Binder variants against bacterial adenylosuccinate synthetase

The target is bacterial adenylosuccinate synthetase.

Target sequence: MTDFVLTKLDVLTGLDQIPVCVAYDVDGTRVDEVPVNQSDFHHATPIYENFPGWREDITGARSFDDLPANAQKYVLALEAMSGARFSAIGVGPARDAIVVRHELV

Starting binder sequence: SPPFSPELERELERLARRAEEIRRAGGGPEAVRELARELEALFNEYPELSGPRIFEVKPNRPIQVIPVYAEERR

A model of the two together, with the target as the first chain:
């Protein structure tokens, strides 16, 4: 039904910690989902949680299991926040440097 | 309200229609790769939008761009 595409995961290689928006603060209230209301979005402040990075070159990865453990955890955290799974993950500049997890539905 | 230019909005609408065509044709891995590359290439032309992005692709809806808040401004 809904498909997600994560681009440029390789740009994060080398960072010690990678901040991930895991919730929003809306007028002092924590909201664990991306605001869908336009009015609430204007008052939403991202809440970040840091995830450990990776230093391995991922541009050769062609399946999810090829990714370093910390990259896998990062992707899973983003999936949990969004409530969906990624159909494609960009891992480098080469034409075939994309991990496809699912066909578009 | 995110300030995407009208040109970027039109390109996102075009890619949403392409995603629908891919779904109707069976959505194979090569077609999915090409869609993802087109999305990446589009955003490389807008430096303020470079870096990792999540594109939400829904049937018959505009593509939504969800920022991944990392240090991306270089």
């Amino acid at each position: 039904m809904t498909d997600f595409v994560l681009t440029k995961l390789d740009v994060l290689t080398g960072l010690d910690q990678i901040p991930v928006c895991v919730a929003y603060d809306v007028d002092g209230t924590r909201v664990d989902e991306v605001p869908v209301n336009q009015s609430d979005f204007h008052h939403a402040t991202p809440i970040y949680e840091n995830f450990p990075g990776w230093r391995e070159d991922i541009t050769g990865a062609r399946s999810f299991d090829d990714l370093p453990a910390n990259a896998q955890k990062y992707v899973l955290a983003l999936e949990a926040m969004s409530g969906a799974r990624f159909s494609a993950i960009g891992v480098g500049p080469a034409r075939d440097a994309i991990v496809v997890r699912h066909e578009l539905v | 309200s995110p300030p995407f230019s009208p040109e970027l909005e039109r390109e996102l609408e075009r890619l949403a229609r392409r995603a629908e065509e891919i779904r109707r044709a069976g959505g194979g891995p090569e077609a999915v790769r090409e869609l993802a590359r087109e999305l990446e290439a589009l955003f490389n032309e807008y430096p303020e939008l470079s870096g990792p992005r999540i594109f939400e692709v829904k049937p018959n809806r505009p593509i939504q761009v969800i920022p991944v808040y990392a240090e991306e401004r270089r």

All structures and binding changes described here are computational predictions, not experimental observations.

1. Should I prioritize arginine in place of the binder's Gln64 when choosing which designs to make? Yes, predicted binding rises sharply over the starting design. Gln64, on the second strand, has no lasting contact with the target, while the longer arginine just grazes the target's Val34 and Val36. The binder's Ser50 also gains a backbone hydrogen bond to the target's Lys8. These modest changes do not explain so large a gain. This candidate becomes the template, the design that further replacements are made in and judged against.

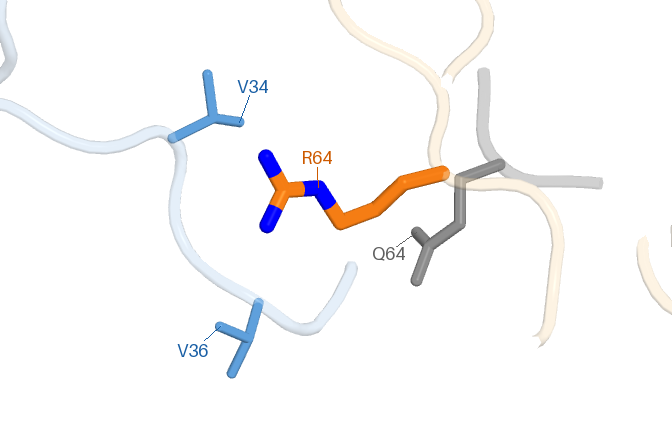
Arginine in place of Gln64, with the target's Val34 and Val36; close-ups show the old side chain in gray, the new one in orange and target residues in blue. The close-ups each come from a single predicted structure, whose polar contacts are dashed; the text counts only contacts that most of the models share.

2. Quick sanity check on methionine in place of the binder's Phe55: gain, loss, or wash? A large predicted loss. Phe55, on the first strand, pairs its backbone with the target's Val5 and rests against Val5 and Thr7. With methionine, the binder cannot be placed reliably, so its new contacts are unknown. A flexible chain may be a poor substitute for the broad, rigid ring. The template keeps phenylalanine.

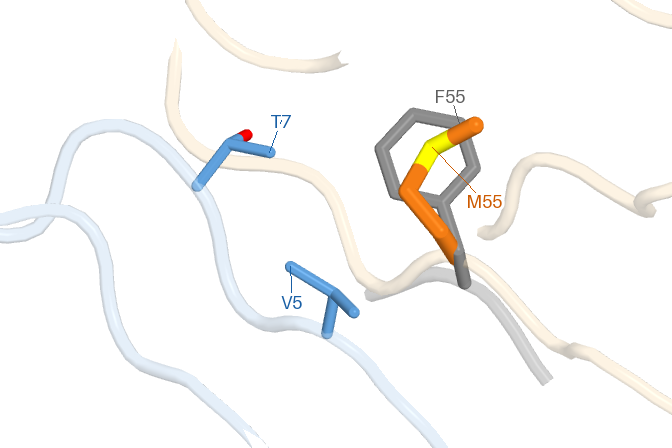
Methionine in place of Phe55, with the target's Val5 and Thr7.

3. With glutamine in place of the binder's Ser50 and asparagine in place of Arg53, which way does binding move? Downward: predicted binding deteriorates. Gln50, in a loop, still hydrogen-bonds to the target's Lys8, and Asn53 preserves the first strand's backbone bonds to the target's Thr7. However, the binder's Glu40 and Pro52 lose their packing against the target's Lys8 and Val11, respectively. That looser fit may be the cost, though neither replacement can be blamed alone. Both are dropped.

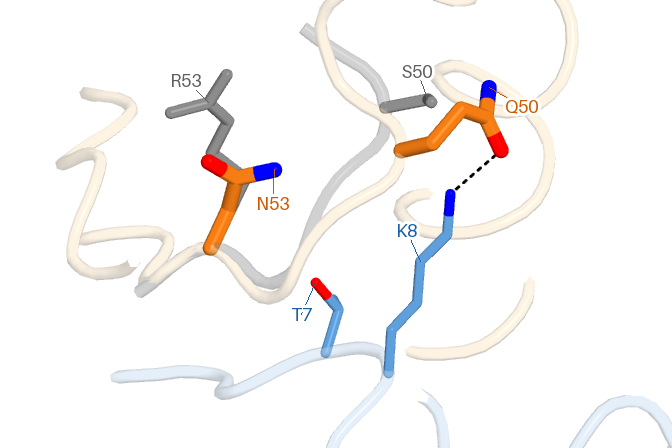
Glutamine in place of Ser50 and asparagine in place of Arg53, with the target's Thr7 and Lys8.

4. Is proline in place of the binder's Arg33, together with alanine in place of Lys58, a gain-of-affinity change? Yes, predicted affinity improves. On the second helix, proline gives up arginine's contacts with the target's Ile98 but stays against Val100. In the loop, Ala58 touches the target's Thr2 as lysine does. The binder's Arg23 and Pro59 now engage the target's Met1, and its Val68 meets the target's Leu78, which may outweigh the contacts lost. Neither replacement is isolated, and both enter the template.

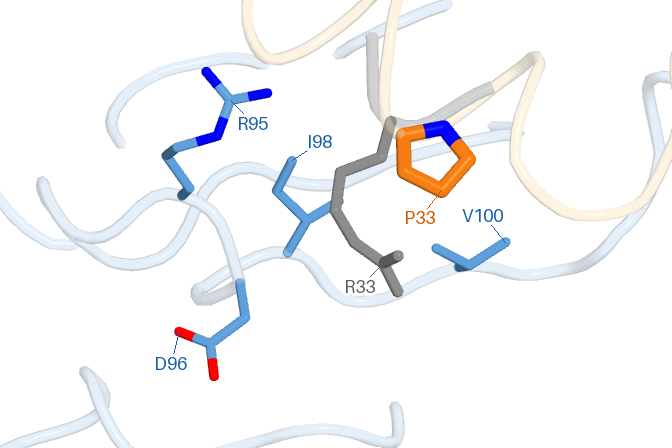
Proline in place of Arg33, with the target's Arg95, Asp96, Ile98 and Val100.

5. Could tyrosine in place of the binder's Ala31 and glutamine in place of Asn44 give it a tighter hold? No, the modelled hold is much looser. Both sit on the second helix. Position 31 trades nonpolar contact with the target's Leu104 for a hydrogen bond to Asp3, and position 44 moves its hydrogen bond from the target's Lys8 to the Pro93 backbone. The larger side chains may fit poorly, but their effects cannot be separated. The template stands.

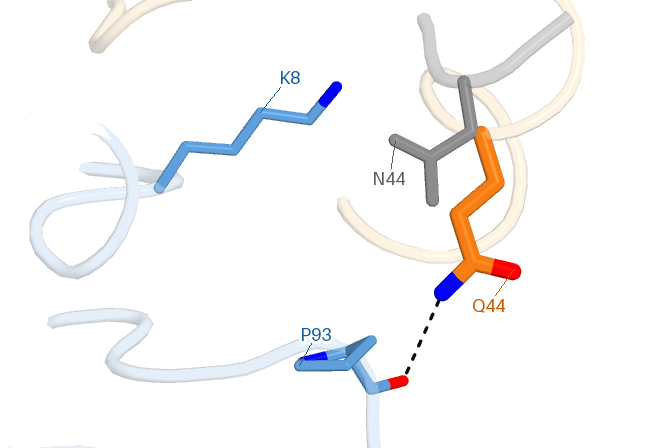
Glutamine in place of Asn44, with the target's Lys8 and Pro93.

6. Should I prioritize a binder with glutamate in place of both Pro33 and Asn44? Yes, binding is expected to rise. Glu33 keeps the contact with the target's Val100, while Glu44 loses asparagine's bond to the target's Lys8 and finds no consistent partner. The binder's Pro29, Val32 and Phe43 gain contacts with the target's His102, Val105 and Thr7, respectively, suggesting that the second helix seats better as a whole. The pair is carried forward in the template.

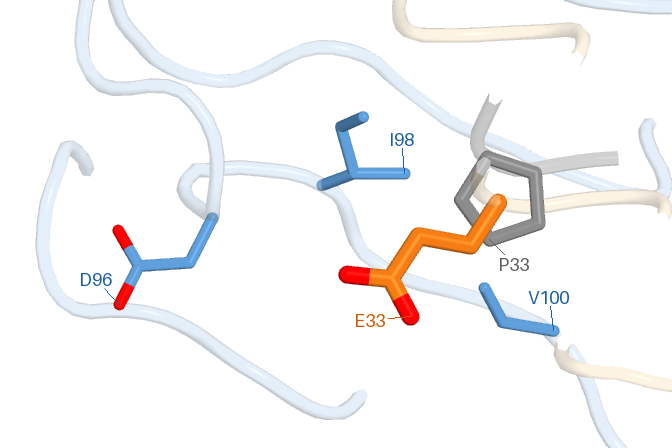
Glutamate in place of Pro33, with the target's Asp96, Ile98 and Val100.

7. Tyrosine in place of the binder's Glu33, plus aspartate in place of Glu56: gain, loss, or wash? A heavy loss in predicted binding. Tyrosine reaches the target's Ile98 as well as Val100, and Asp56, on the first strand, still lies against the target's Phe4. Yet the binder settles differently, losing the links from its Arg23 to the target's Met1 and from its Val32 to the target's Val105. That displacement may matter more than the added contact. Neither replacement is kept.

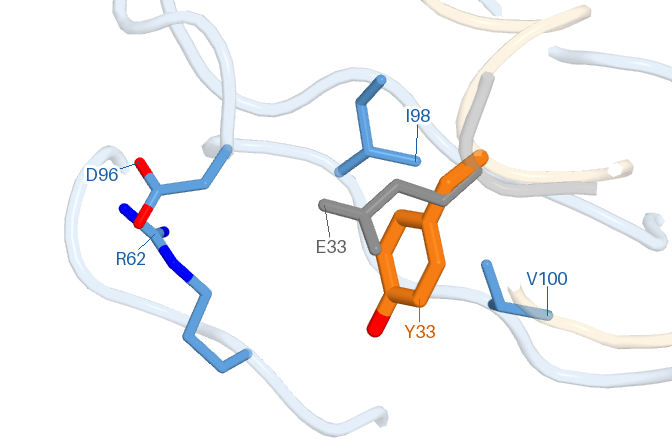
Tyrosine in place of Glu33, with the target's Arg62, Asp96, Ile98 and Val100.

8. For arginine in place of the binder's Glu33, what is the direction of any change in binding? Steeply downward, according to the prediction. Like tyrosine, arginine adds the target's Ile98 to its Val100 contact, and the binder again moves. Other contacts form, but the binder's Arg23, Pro29 and Val32 part from the target's Met1, His102 and Val105, respectively. In this particular template, a large residue at position 33 seems to unsettle the helix. Glutamate stays.

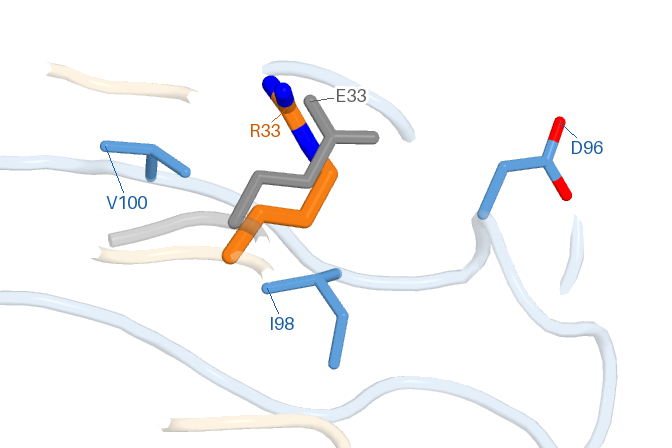
Arginine in place of Glu33, with the target's Asp96, Ile98 and Val100.

9. Does the binder gain affinity from arginine in place of Glu33 combined with alanine in place of Phe43? Yes, computed affinity improves. Arg33 keeps the contact with the target's Val100 and hydrogen-bonds to the Ile98 backbone. Farther along the second helix, Ala43 loses phenylalanine's contact with the target's Thr7 but still touches Lys8. Only Ala43 distinguishes this candidate from the previous one, so it earns the credit when arginine is present. Removing the ring perhaps lets the helix accommodate arginine without displacing the binder. Both replacements join the template.

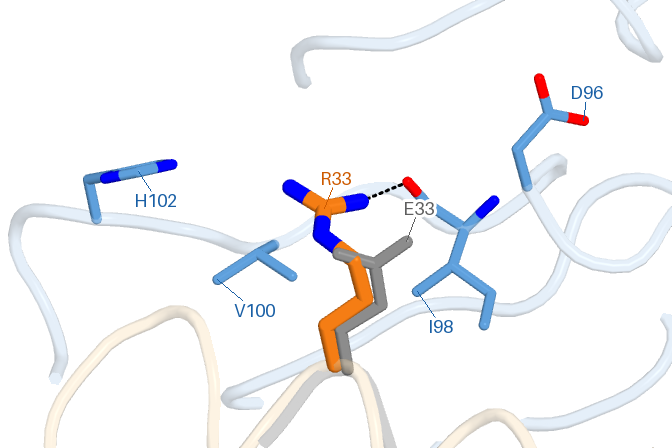
Arginine in place of Glu33, with the target's Asp96, Ile98, Val100 and His102.

10. Could proline in place of the binder's Arg33 and threonine in place of Val57 tighten its hold? No, a looser hold is predicted. Proline still touches the target's Val100 but cannot donate arginine's hydrogen bond to Ile98. Thr57 keeps the first strand's backbone bond to the target's Asp3 while adding a polar hydroxyl. Proline is also part of the favorable pair in candidate 4, so the cost could come from threonine or from proline's changed surroundings. The template is unchanged.

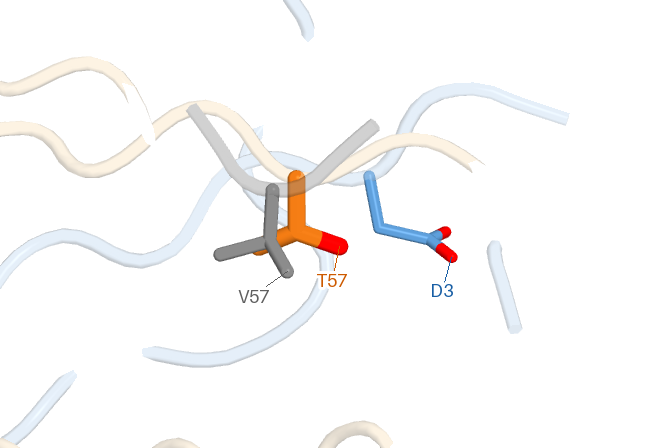
Threonine in place of Val57, with the target's Asp3.

11. Should I prioritize asparagine in place of the binder's Pro52? No, deprioritize it; predicted binding falls. This loop residue retains its contact with the target's Leu12, and as asparagine it adds hydrogen bonds to the target's Tyr74 and Thr7 backbone. Those bonds may not repay the cost of stripping water from an amide and losing proline's rigidity just before the first strand. The template retains proline.

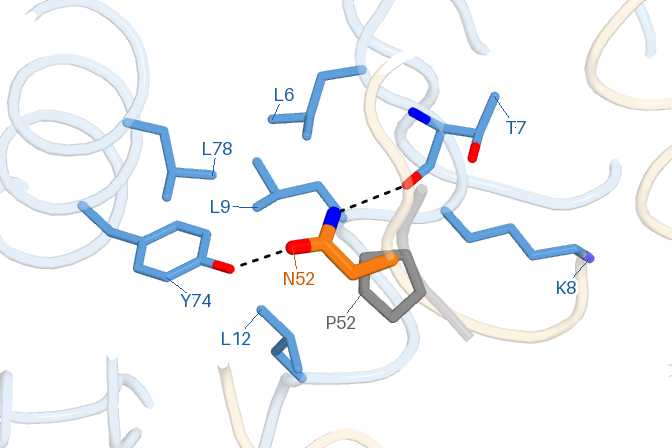
Asparagine in place of Pro52, with target residues including Thr7, Leu12 and Tyr74.

12. Quick check on glutamine in place of the binder's Arg37: gain, loss, or wash? A predicted wash. Arg37, on the second helix, lies against the target's Ile98 and Arg95, bringing two positive charges close. Glutamine keeps both contacts, removes the like charge and hydrogen-bonds to Arg95. The contacts look more favorable and do not explain the lack of benefit. Arginine remains in the template.

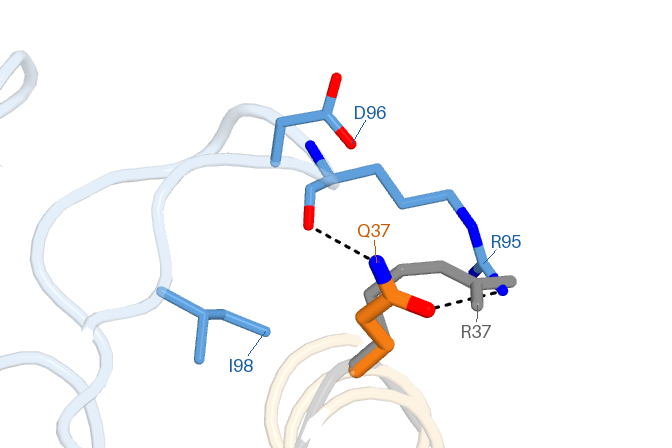
Glutamine in place of Arg37, with the target's Arg95, Asp96 and Ile98.

13. Which way does binding go with proline in place of the binder's Arg37 and valine in place of Phe55? Downward: modelled binding weakens. Pro37 touches the target's Arg95 but no longer Ile98, and the binder's Arg33 also loses its bond to that isoleucine. Val55 keeps the backbone pairing with the target's Val5 but falls short of Thr7. Either a strained helix or reduced strand packing could be responsible. Both replacements are set aside.

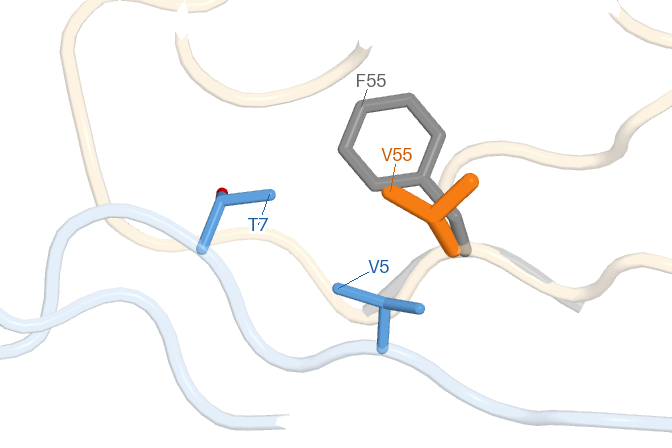
Valine in place of Phe55, with the target's Val5 and Thr7.

14. Is isoleucine in place of the binder's Val32, with tyrosine in place of Val57, a gain-of-affinity combination? No, it greatly reduces predicted affinity. Val32, on the second helix, nestles among the target's Ser87, Val100 and Val105, whereas isoleucine meets only Ser87. Tyr57 preserves the backbone bond to the target's Asp3. Extra bulk may be unwelcome at either site, and this pair cannot show which. The template keeps both valines.

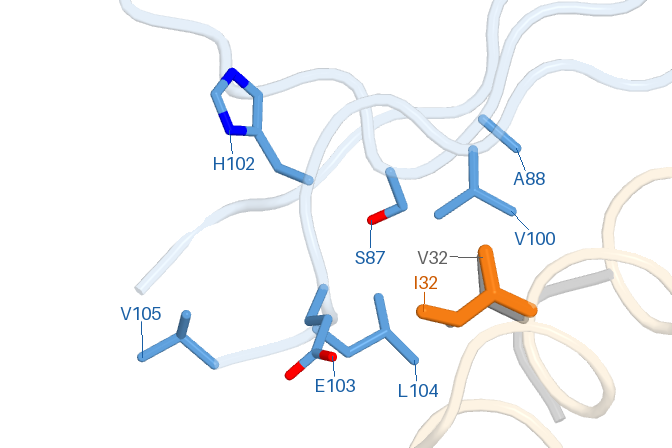
Isoleucine in place of Val32, with target residues including Ser87, Val100 and Val105.

15. Could glutamine in place of the binder's Leu49 give a tighter hold on the target? No, the expected hold is far looser. This loop leucine only brushes the target's Lys8, and glutamine makes no persistent contact. Farther away, the binder's first helix gains contacts with the target's Leu104, while links to the target's Met1, Ser87 and His102 disappear. Direct contacts explain little here; leucine may instead support the binder's own fold. It stays in the template.

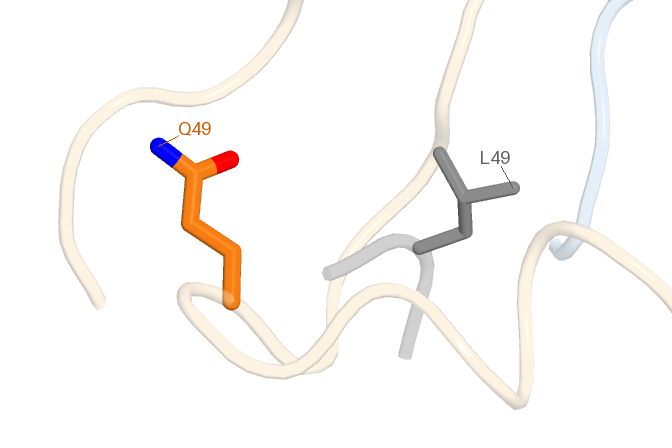
Glutamine in place of Leu49, with the previous binder superimposed on the new pose and no target residue near enough to draw.

16. Should alanine in place of the binder's Pro52 be a priority to make? No, predicted binding drops sharply. Alanine still touches the target's Leu12, but distant contacts rearrange, and the binder's Pro29 and Val68 leave the target's His102 and Leu78, respectively. Since both alanine and asparagine fare worse while keeping the local contact, proline's constraint on the loop is probably what matters. The template stays as it is.

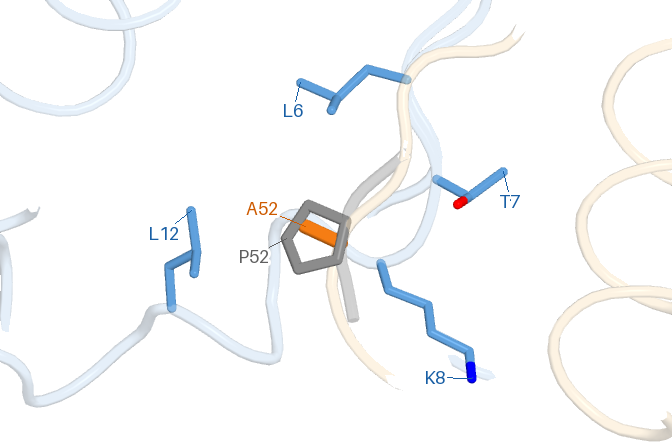
Alanine in place of Pro52, with the target's Leu6, Thr7, Lys8 and Leu12.

17. Serine in place of the binder's Ala58: gain, loss, or wash? A wash, with predicted binding about the same. Serine keeps alanine's contact with the target's Thr2 and adds a hydrogen bond to it. In this loop, the new bond may simply replace one made with water. Alanine is retained.

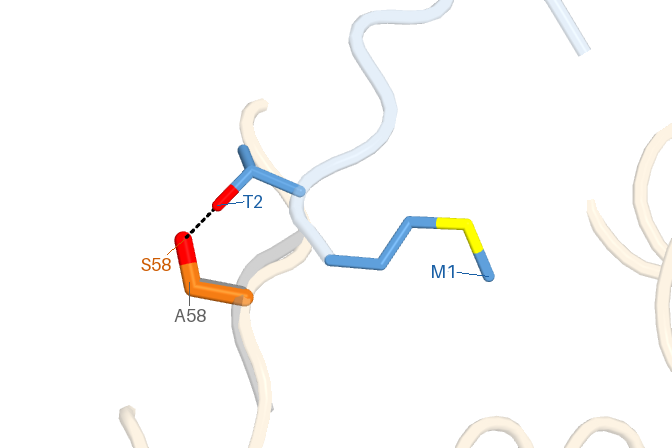
Serine in place of Ala58, with the target's Met1 and Thr2.

18. For proline in place of the binder's Arg37 on its own, what is the direction of any change? Downward: computed binding deteriorates. Proline keeps contact with the target's Arg95 but loses Ile98, and the binder's Pro29 and Val32 lose the target's His102 and Val100, respectively. A new salt bridge from the binder's Glu38 to the target's Arg95 apparently does not compensate. Proline lacks the backbone hydrogen that helps hold a helix together, so it probably distorts this one. It is not adopted.

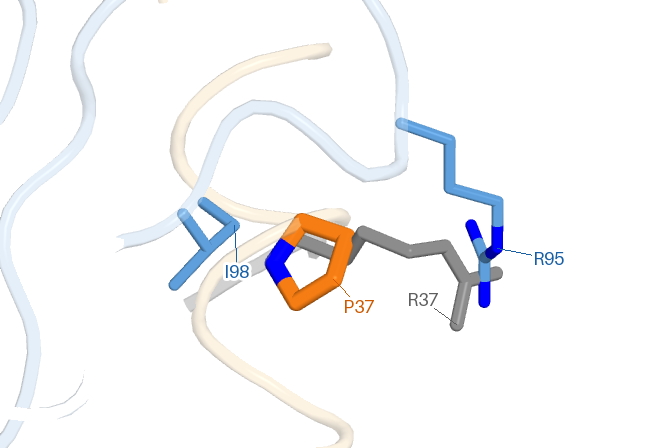
Proline in place of Arg37, with the target's Arg95 and Ile98.

The best design overall is candidate 9, which has a confidently modelled interface and is predicted to bind far better than the start. It carries alanine in place of Phe43, glutamate in place of Asn44, alanine in place of Lys58 and arginine in place of Gln64. Position 33 is back to its starting arginine, and in this design Glu44 forms a salt bridge with the target's Lys8.

Final binder sequence: SPPFSPELERELERLARRAEEIRRAGGGPEAVRELARELEALAEEYPELSGPRIFEVAPNRPIRVIPVYAEERR

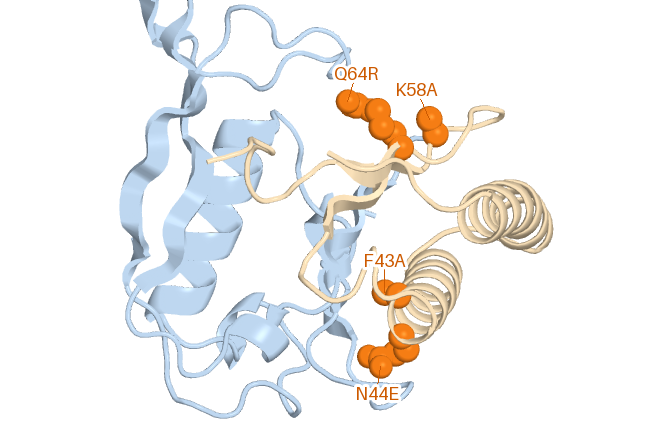
The whole final complex, with the target in pale blue, the binder in pale orange and side chains that differ from the start as orange spheres.

The predictions favor a binder whose first strand pairs backbone to backbone with the target, through binder positions 53, 55 and 57 and the target's Thr7, Val5 and Asp3. In and around that strand they prefer an aromatic ring at 55, rigid proline at 52 and nonpolar leucine at 49, while 58 accepts alanine or serine. On the second strand, arginine at 64 is strongly favored over glutamine despite little direct contact.

The binder's second helix supplies the other main surface. The favored arrangement has compact Val32 against the target's Ser87, Val100 and Val105, arginine or glutamine at 37 beside the target's Arg95 and Ile98, and glutamates at 40 and 44 by the target's Lys8. Arginine at 33 is favored with small alanine at 43, but does much worse than glutamate when phenylalanine is there. From the first helix, Arg23 holds the target's Met1 and Asp3.

The predictions argue against proline at binder position 37, methionine at 55, glutamine at 49 and giving up Pro52, and against enlarging Val32 and Val57 together. They also give little reason to chase extra hydrogen bonds, which bring no predicted gain at 37, 52 or 58; keeping the helix and strand seated together appears to count for more.